# A nanobody against an NADPH-dependent FMN reductase-like protein

The target is an NADPH-dependent FMN reductase-like domain-containing protein from Actinomycetes, and the binder is a nanobody (VHH).

Target sequence: MEILGIAGSLRAQSFNRRLLAAARHELPEDARLVVWDGLAAVPPFDEDAEDGPVPPAVAGLREAIGSATALLIATPEYNGSLPGQLKNALDWASRPHGAGVLTGKPVAVVGASPSPNGAALAQGDLLRVLATAGASVVGGPVAVGQAFRRFDEHDRLLDHDLREALGGVLAELVGRVVA

Starting binder sequence: EVQLVESGGGLVQPGGSLRLSCAASGRGFRIYEMAWYRQAPGKGRELVAGIDDGGSTEYADSVKGRFTISRDNAKNTLYLQMNSLRPEDTAVYYCAALVVPDSIDQPTDDDYTEYWGQGTLVTVSS

Predicted complex (target, then binder):
């Protein structure tokens, strides 16, 4: 069983990449999380471009989502919402309408932020975007606030309640796809 | 560029006390949060205590009631008062800071940068 992880930040050492690493520690042995690294290369969504050759980054995104059993997205908060580049990638992945790789895909949302709110507003918007795109939202939000304090050197969450919340989201994500 | 310099480490008997200091220097930034971490020989680095710019604190369970984190914003200095020291507190103690450029009024989550000090050794032994 393979879960695809996408961090909404383009930074290599973002708190949300750490949160995806933390999610690996909470997975059962028969599940694994693979992080997709192609977000920066996704071109702007353009309906006119849909009739042309599929851009390589879009093809890669669709293959990664389509091959995965489930999707876990870890988002920062930019200006009270999800990053524009993450939204853009989801716009591509939602196409064709009703038949894209997101249609019926089990998804969960988590987020980490230096602020106490743990990207809560961004997670709310992302859940709405995913549901509208036709994904099967089965988990989230999990708000990891004050993220500077929350990880050990192996990117495991230090706070027991946050680990339990993350583990619960992952259990929903894995349980949905097993059924 | 931010520089963090720890001081105050040393050898102390069990039950003793030490006060660690960390001076932060540099221009064009504000410190959002500071923390003390420690790394014992053969072990991973762990959080000891953190404090944000509003004074909100958090402590590892192993040090609650014995250690006190504080900061002096006028001096840009972080402190760790360590009381009732035990041999298992022996470690290199690191100061860390999360900063943001002064030029950014409303930072995104990606505008924060971590800085670390070189560490100061605390040995608790008879």
């Amino acid at each position: 069983m393979e879960i695809l992880g996408i961090a909404g930040s383009l930074r290599a050492q973002s708190f949300n990449r750490r949160l995806l690493a933390a999610a690996r520690h909470e997975l059962p042995e028969d599940a694994r999380l693979v992080v997709w690294d192609g977000l920066a290369a996704v071109p702007p969504f353009d309906e006119d471009a849909e009739d042309g050759p599929v851009p390589p980054a879009v093809a890669g995104l669709r293959e990664a989502i389509g091959s995965a059993t489930a999707l876990l997205i870890a988002t920062p908060e930019y200006n009270g919402s999800l990053p524009g580049q993450l939204k853009n990638a989801l716009d591509w992945a939602s196409r064709p309408h009703g038949a894209g790789v997101l249609t019926g895909k089990p998804v969960a949302v988590v987020g980490a932020s230096p602020s106490p709110n743990g990207a809560a507003l961004a997670q709310g918007d992302l859940l709405r975007v995913l549901a509208t795109a036709g994904a099967s939202v089965v988990g989230g939000p999990v708000a990891v606030g004050q993220a500077f304090r929350r990880f050990d050197e192996h990117d495991r969450l230090l706070d027991h309640d946050l680990r339990e919340a993350l583990g619960g989201v992952l259990a929903e994500l894995v349980g949905r796809v097993v059924a | 560029e931010v520089q963090l310099v720890e001081s105050g480490g040393g050898l102390v008997q069990p039950g003793g006390s030490l006060r660690l200091s960390c001076a932060a220097s540099g221009r064009g930034f504000r410190i959002y949060e500071m923390a003390w971490y420690r790394q014992a020989p053969g072990k991973g680095r762990e959080l000891v205590a953190g404090i944000d710019d509003g004074g909100s604190t958090e402590y590892a369970d192993s040090v609650k009631g014995r250690f006190t984190i504080s900061r002096d914003n006028a001096k840009n200095t972080l402190y760790l008062q360590m009381n009732s020291l035990r041999p298992e507190d022996t470690a290199v103690y690191y100061c860390a800071a999360l900063v943001v450029p002064d030029s950014i009024d409303q930072p995104t989550d990606d505008d924060y940068t971590e800085y670390w000090g070189q560490g100061t050794l605390v040995t608790v032994s008879s």

The site consists mostly of loops. One part includes target F148, R149 and R150, an aromatic ring beside positive charges. The other includes the target stretches S9 to F15, P76 to Y78 and A112 to S115, and mainly faces the binder's CDR3 loop. Numbering runs sequentially along each chain and follows no antibody scheme.

All structures and outcomes here come from computing and comparing predicted interfaces, not from measurement. Each trial edits the working design, meaning the best binder so far.

## CDR1 and CDR2 facing target F148, R149 and P114

Trial 1 changes I to L at position 51, in CDR2. The variant is predicted to bind about as tightly as the starting design. Either side chain only grazes target R149, so exchanging these similar hydrophobic residues alters little at the interface. The working design keeps I51.

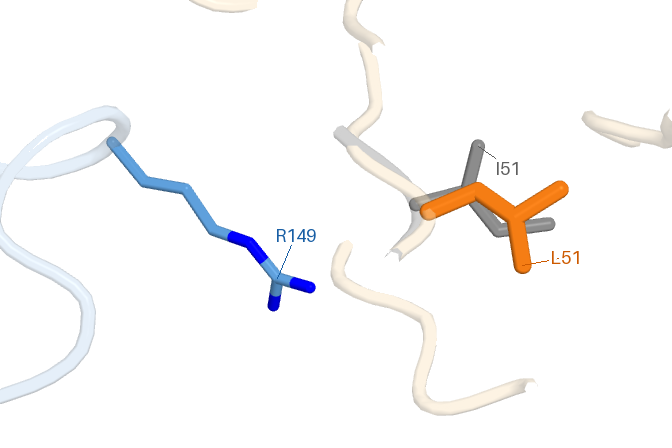
I to L at position 51 near target R149, with the old side chain gray, the new one orange and target residues blue. Here and below, any dashes link polar atoms that lie close in one sampled model; the text follows the consensus of the predictions, so the two can differ.

Trial 2 changes E to L at position 33, in CDR1. Basically, this pushes predicted binding sharply downward. Binder E33 lies against target F148 and R149 and forms a salt bridge with the arginine. Leucine cannot supply that charge, a plausible cause, but the variant has no reliable placement on the target from which to read new contacts.

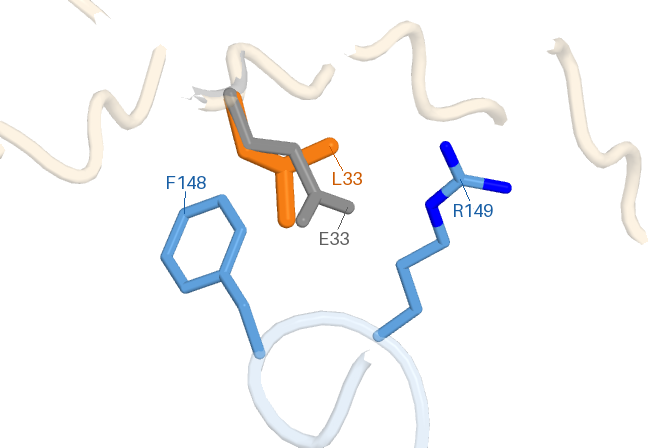
E to L at position 33, with the variant laid onto the earlier design's pose beside target F148 and R149.

Trial 3 changes E to Y at position 33. The edit greatly weakens predicted binding. In principle, tyrosine can stack with a phenylalanine or an arginine, but it gives up the salt bridge to target R149 and adds bulk. The modelled complex is again too uncertain to interpret.

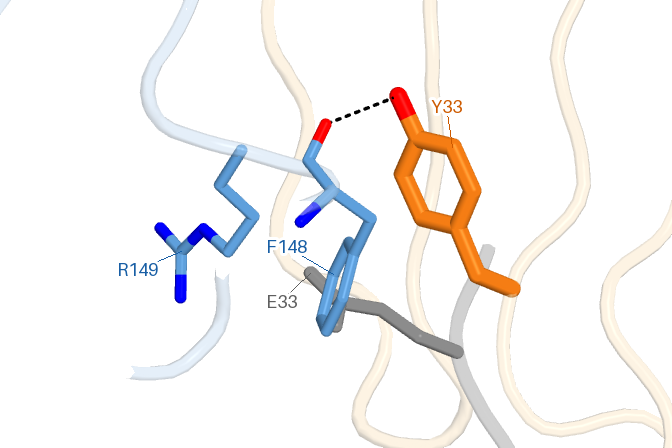
E to Y at position 33, with target F148 and R149.

Trial 4 changes E to V at position 33. The predicted outcome for engagement of the target is a large loss, once more without a trustworthy binding arrangement. Since small, medium and large uncharged side chains all fare badly, the missing charge is a likelier explanation than size. None of them is kept.

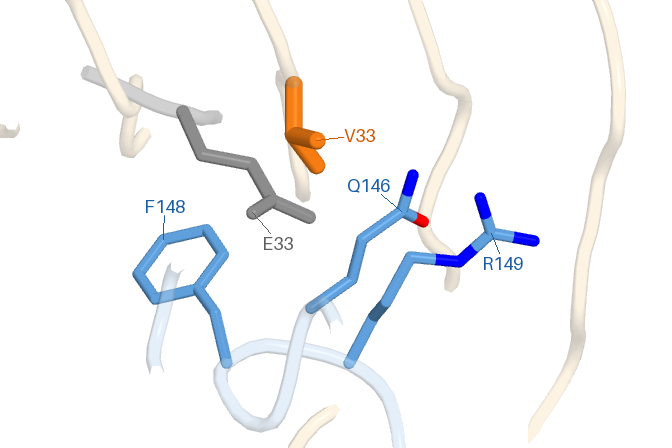
E to V at position 33, with target Q146, F148 and R149.

Trial 5 changes E to D at position 33. The modelled complex holds together far more tightly than that of the working design. Binder D33 retains the salt bridge with target R149 and the contact with F148, although binder S56 loses a backbone hydrogen bond to R149. Aspartate is one methylene shorter and may seat the charge better, but the contacts alone do not explain so large a gain. D33 is carried forward.

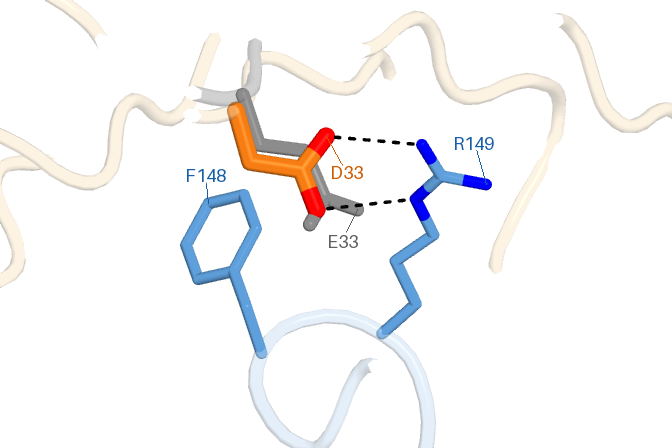
E to D at position 33, with target F148 and R149.

Trial 6 changes Y to K at position 32. This moves predicted binding upward. Binder Y32 rests against target P114, whereas K32 only brushes P114 and S115. Next door, binder D33 gains close contact with target R149, so the benefit may be indirect, with the loop settling differently once the ring is gone. K32 joins the working design.

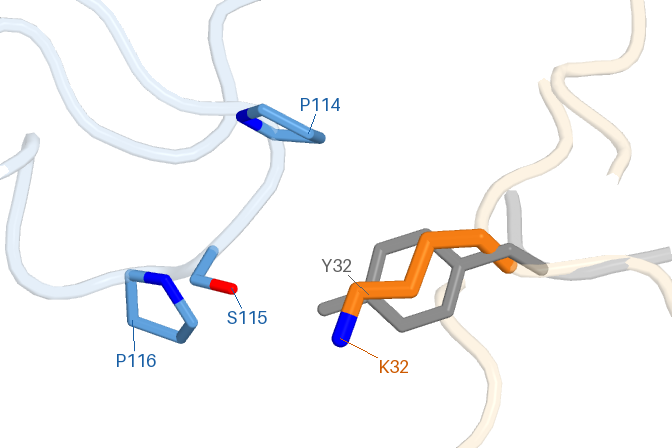
Y to K at position 32, with target P114, S115 and P116.

## CDR3 and CDR2 along the target's polar loops

Trial 7 changes D to E at position 109, in CDR3. The edit weakens predicted binding. Binder D109 nestles among target P76, E77, S113 and P114, hydrogen bonding to the E77 backbone and to S113. E109 still meets P76 but reaches toward target S14, F15 and N16 and makes its hydrogen bonds there. Binder L98 also loses its packing with target P114, as does binder D110 with target Y78. The longer acid seems not to fit the original niche, and D109 stays.

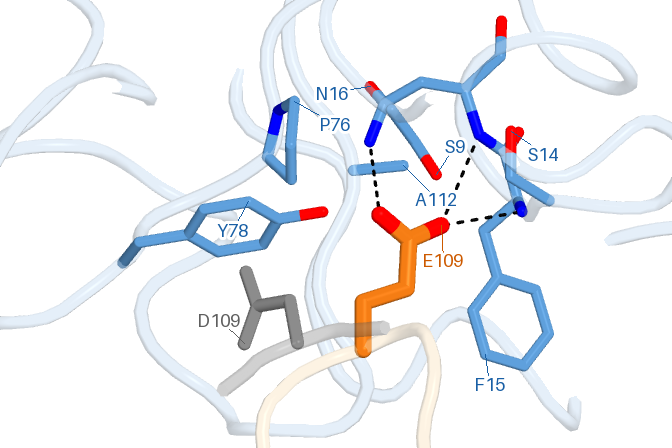
D to E at position 109, with target residues including S14, F15, N16, P76 and Y78.

Trial 8 changes E to Y at position 114, also in CDR3. The expected result for target engagement is a loss. Binder E114 touches target F148 and forms a salt bridge with target R18. Tyrosine spreads across target Q13, F15, R18 and F148 and adds a backbone hydrogen bond to Q13, but the salt bridge goes, and binder D33, L98 and D109 each give up some contact. The wider footprint apparently fails to repay those costs, so E114 stays.

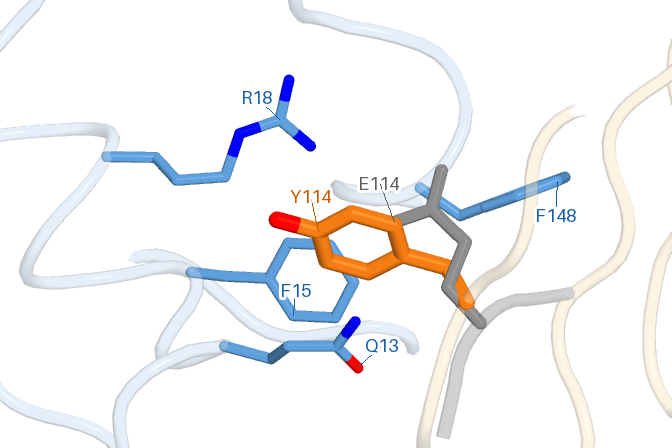
E to Y at position 114, with target Q13, F15, R18 and F148.

Trial 9 combines E to D at position 58, in CDR2, with Y to W at position 112, in CDR3. This variant is predicted to bind more tightly than the working design. Binder D58 preserves the salt bridges with target R149 and R150. Binder W112 keeps the backbone hydrogen bond to target R11, but its larger ring lies against R11 and F15 instead of P114. Such partners generally suit an indole, which interacts well with both cations and aromatic rings.

Elsewhere, binder L47 meets target L158, binder G50 gains a backbone hydrogen bond to target R149, and binder A96 eases away from target F148. Neither edit is tested alone, so neither can take the credit. Both are carried forward.

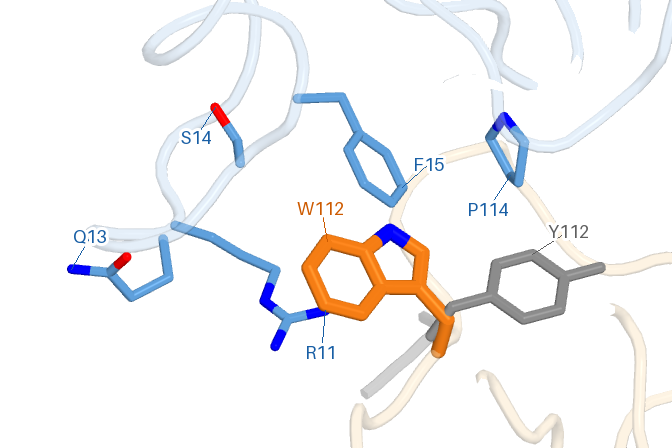
Y to W at position 112, with target R11, Q13, S14, F15 and P114.

## The binder surface around target F148

Trial 10 changes A to V at position 96, at the base of CDR3. Basically, predicted binding drops steeply. Binder A96 only skims target F148, whereas V96 presses against it, as binder A35 now does too. Meanwhile, binder W112 shifts to target P114, losing its hydrogen bond to R11 and its packing with R11 and F15. Extra bulk here may displace the binder enough to spoil contacts farther away. The edit is dropped.

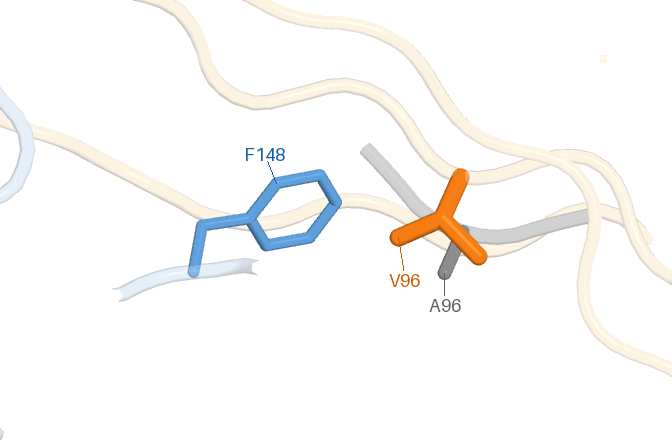
A to V at position 96, with target F148.

Trial 11 changes A to F at position 35, in CDR1. The edit severely weakens predicted binding. Binder A35 sits just within reach of target F148 and R149, and the phenylalanine variant cannot be placed with any certainty. Lack of room for the ring is a reasonable guess, and A35 stays.

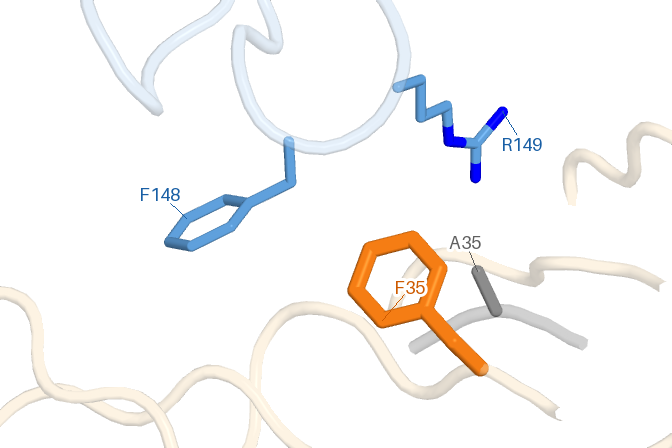
A to F at position 35, with target F148 and R149.

## CDR3 across target Y78, F148 and R11

Trial 12 combines K to V at position 32 with T to Q at position 108. The computed outcome for engagement is a large loss. Binder V32 lacks even the lysine's light contact with target P114 and S115. Binder Q108 lies against target Y78, as threonine does, and adds hydrogen bonds to target N79, while binder W112 loses its packing with target R11. New hydrogen bonds evidently do not guarantee a gain. Either edit could be responsible, and neither is kept.

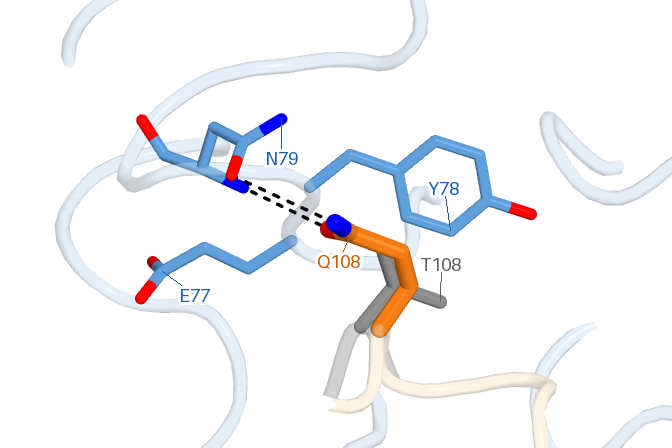
T to Q at position 108, with target E77, Y78 and N79.

Trial 13 combines D to Y at position 109 with W to Y at position 112. The complex is predicted to be far less tight than that of the working design. Binder Y109 abandons the aspartate's network around target E77 and S113 for Y78 and N79, while binder T108 and D110 lose their hold on Y78. Binder Y112 trades packing with target R11 and F15 for P114. The ring at 109 may crowd out its neighbours, but the effects of the edits cannot be separated. Both are dropped.

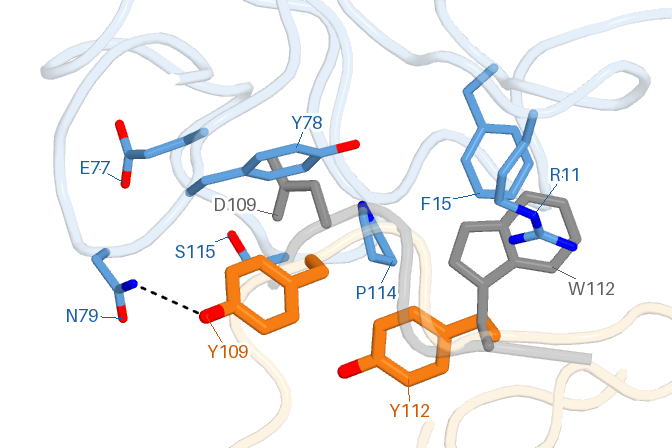
D to Y at position 109 and W to Y at position 112, with target residues including R11, F15, Y78, N79 and P114.

Trial 14 changes E to N at position 114. This pushes predicted binding far downward. Both residues touch target F148, but in the variant, binder W112 turns its ring from target R11 and F15 to P114. Losing the charge may matter, although E114 no longer shows its salt bridge with target R18 in this working design. E114 is retained.

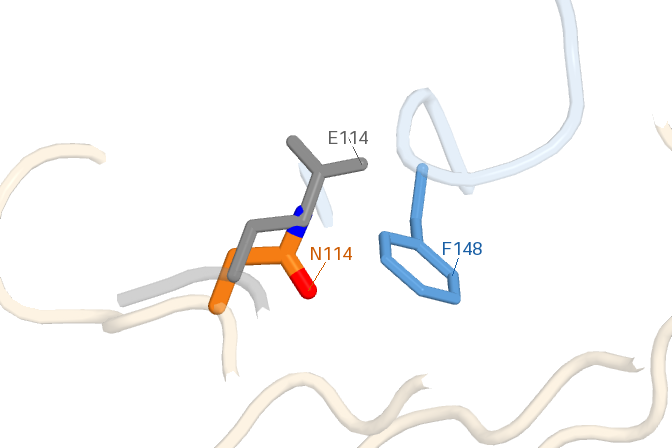
E to N at position 114, with target F148.

Trial 15 changes E to D at position 114. The edit weakens predicted binding, though less than asparagine does. Contact with target F148 persists, and binder W112 makes the same shift. Taken with tyrosine and asparagine, this suggests that both reach and charge count at this position, and the working design keeps its glutamate.

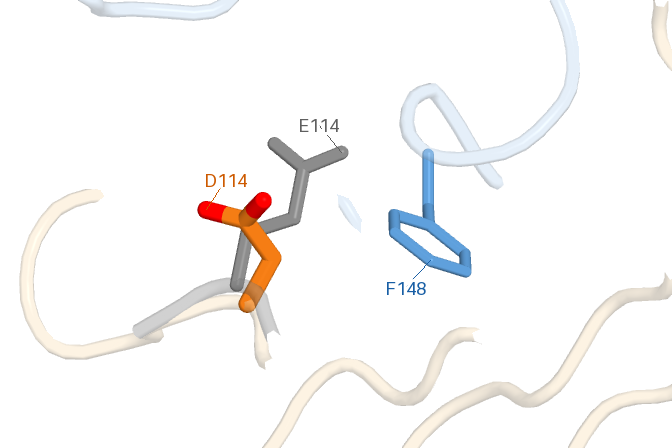
E to D at position 114, with target F148.

Trial 16 changes L to F at position 98. The predicted effect on target engagement is a large loss. Binder L98 spans target F15 and F148, whereas F98 meets only F148. Binder D110 also loses its hydrogen bonds to target S9 and R11, and binder S56 loses its backbone bond to target R149, which the working design has regained. The rigid, larger ring probably disturbs the fit on both sides of the site. L98 stays.

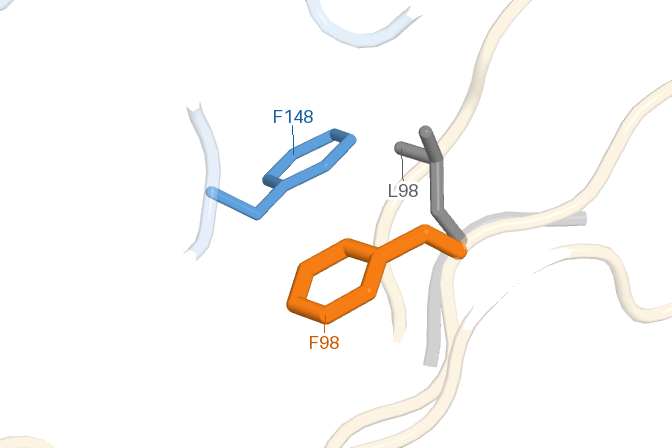
L to F at position 98 beside target F148, with the old binder laid onto the new pose.

Trial 17 changes W to D at position 112. The variant is expected to bind far less tightly than the working design. Binder D112 keeps the backbone hydrogen bond to target R11, and both it and binder D110 form salt bridges with that arginine. However, the ring's contact with target R11 and F15 is gone. Aromatic surface appears to be worth more here than added charge pairing, and W112 stays.

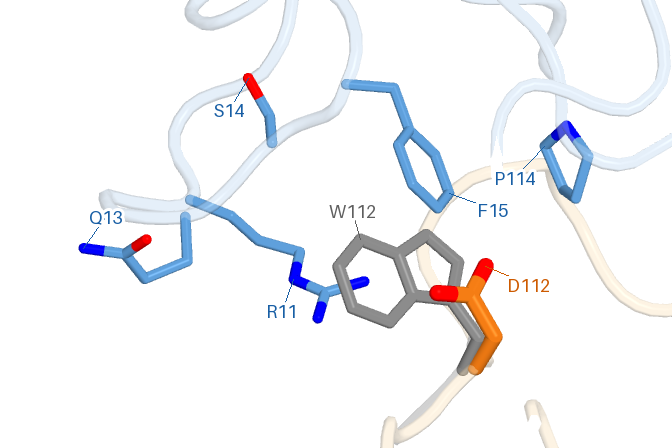
W to D at position 112, with target R11, Q13, S14, F15 and P114.

## The whole interface

The best design overall comes from trial 9. It carries Y to K at position 32, E to D at positions 33 and 58, and Y to W at position 112. Its interface is modelled with confidence, and its predicted binding is far better than that of the starting design.

Final binder sequence: EVQLVESGGGLVQPGGSLRLSCAASGRGFRIKDMAWYRQAPGKGRELVAGIDDGGSTDYADSVKGRFTISRDNAKNTLYLQMNSLRPEDTAVYYCAALVVPDSIDQPTDDDWTEYWGQGTLVTVSS

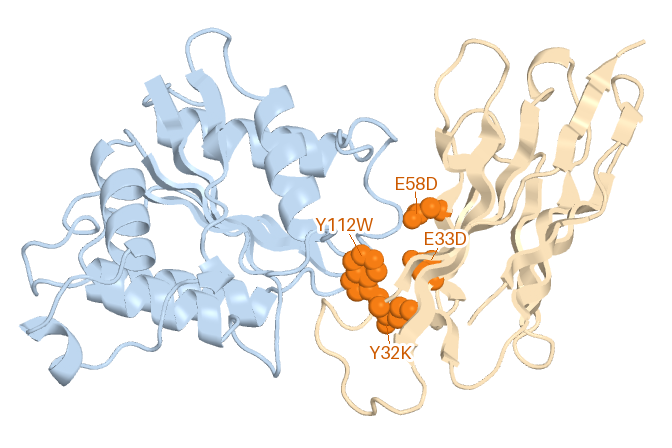
The final complex, with the target pale blue, the binder pale orange and side chains that differ from the start as orange spheres.

Opposite target R149 and R150, the predictions favor short acids, clearly at binder position 33 and, as part of a paired edit, at 58. Around target F148, they favor small alanines at binder positions 35 and 96, a glutamate at 114, and a leucine at 98 that also reaches target F15. At the edge, binder position 32 does better with lysine than tyrosine.

Across the rest of the site, the favored design has a short acid at 109 hydrogen bonding to target E77 and S113, and a large aromatic at 112 against target R11 and F15. Binder D110, though never edited, links target S9, R11 and Y78. The predictions argue against removing the charge at binder position 33, adding bulk at 35, 96 or 98, lengthening 109, shortening 114, or trading the ring at 112 for an acid. In general, they favor side chains that preserve the surrounding network over those that add local contacts at its expense.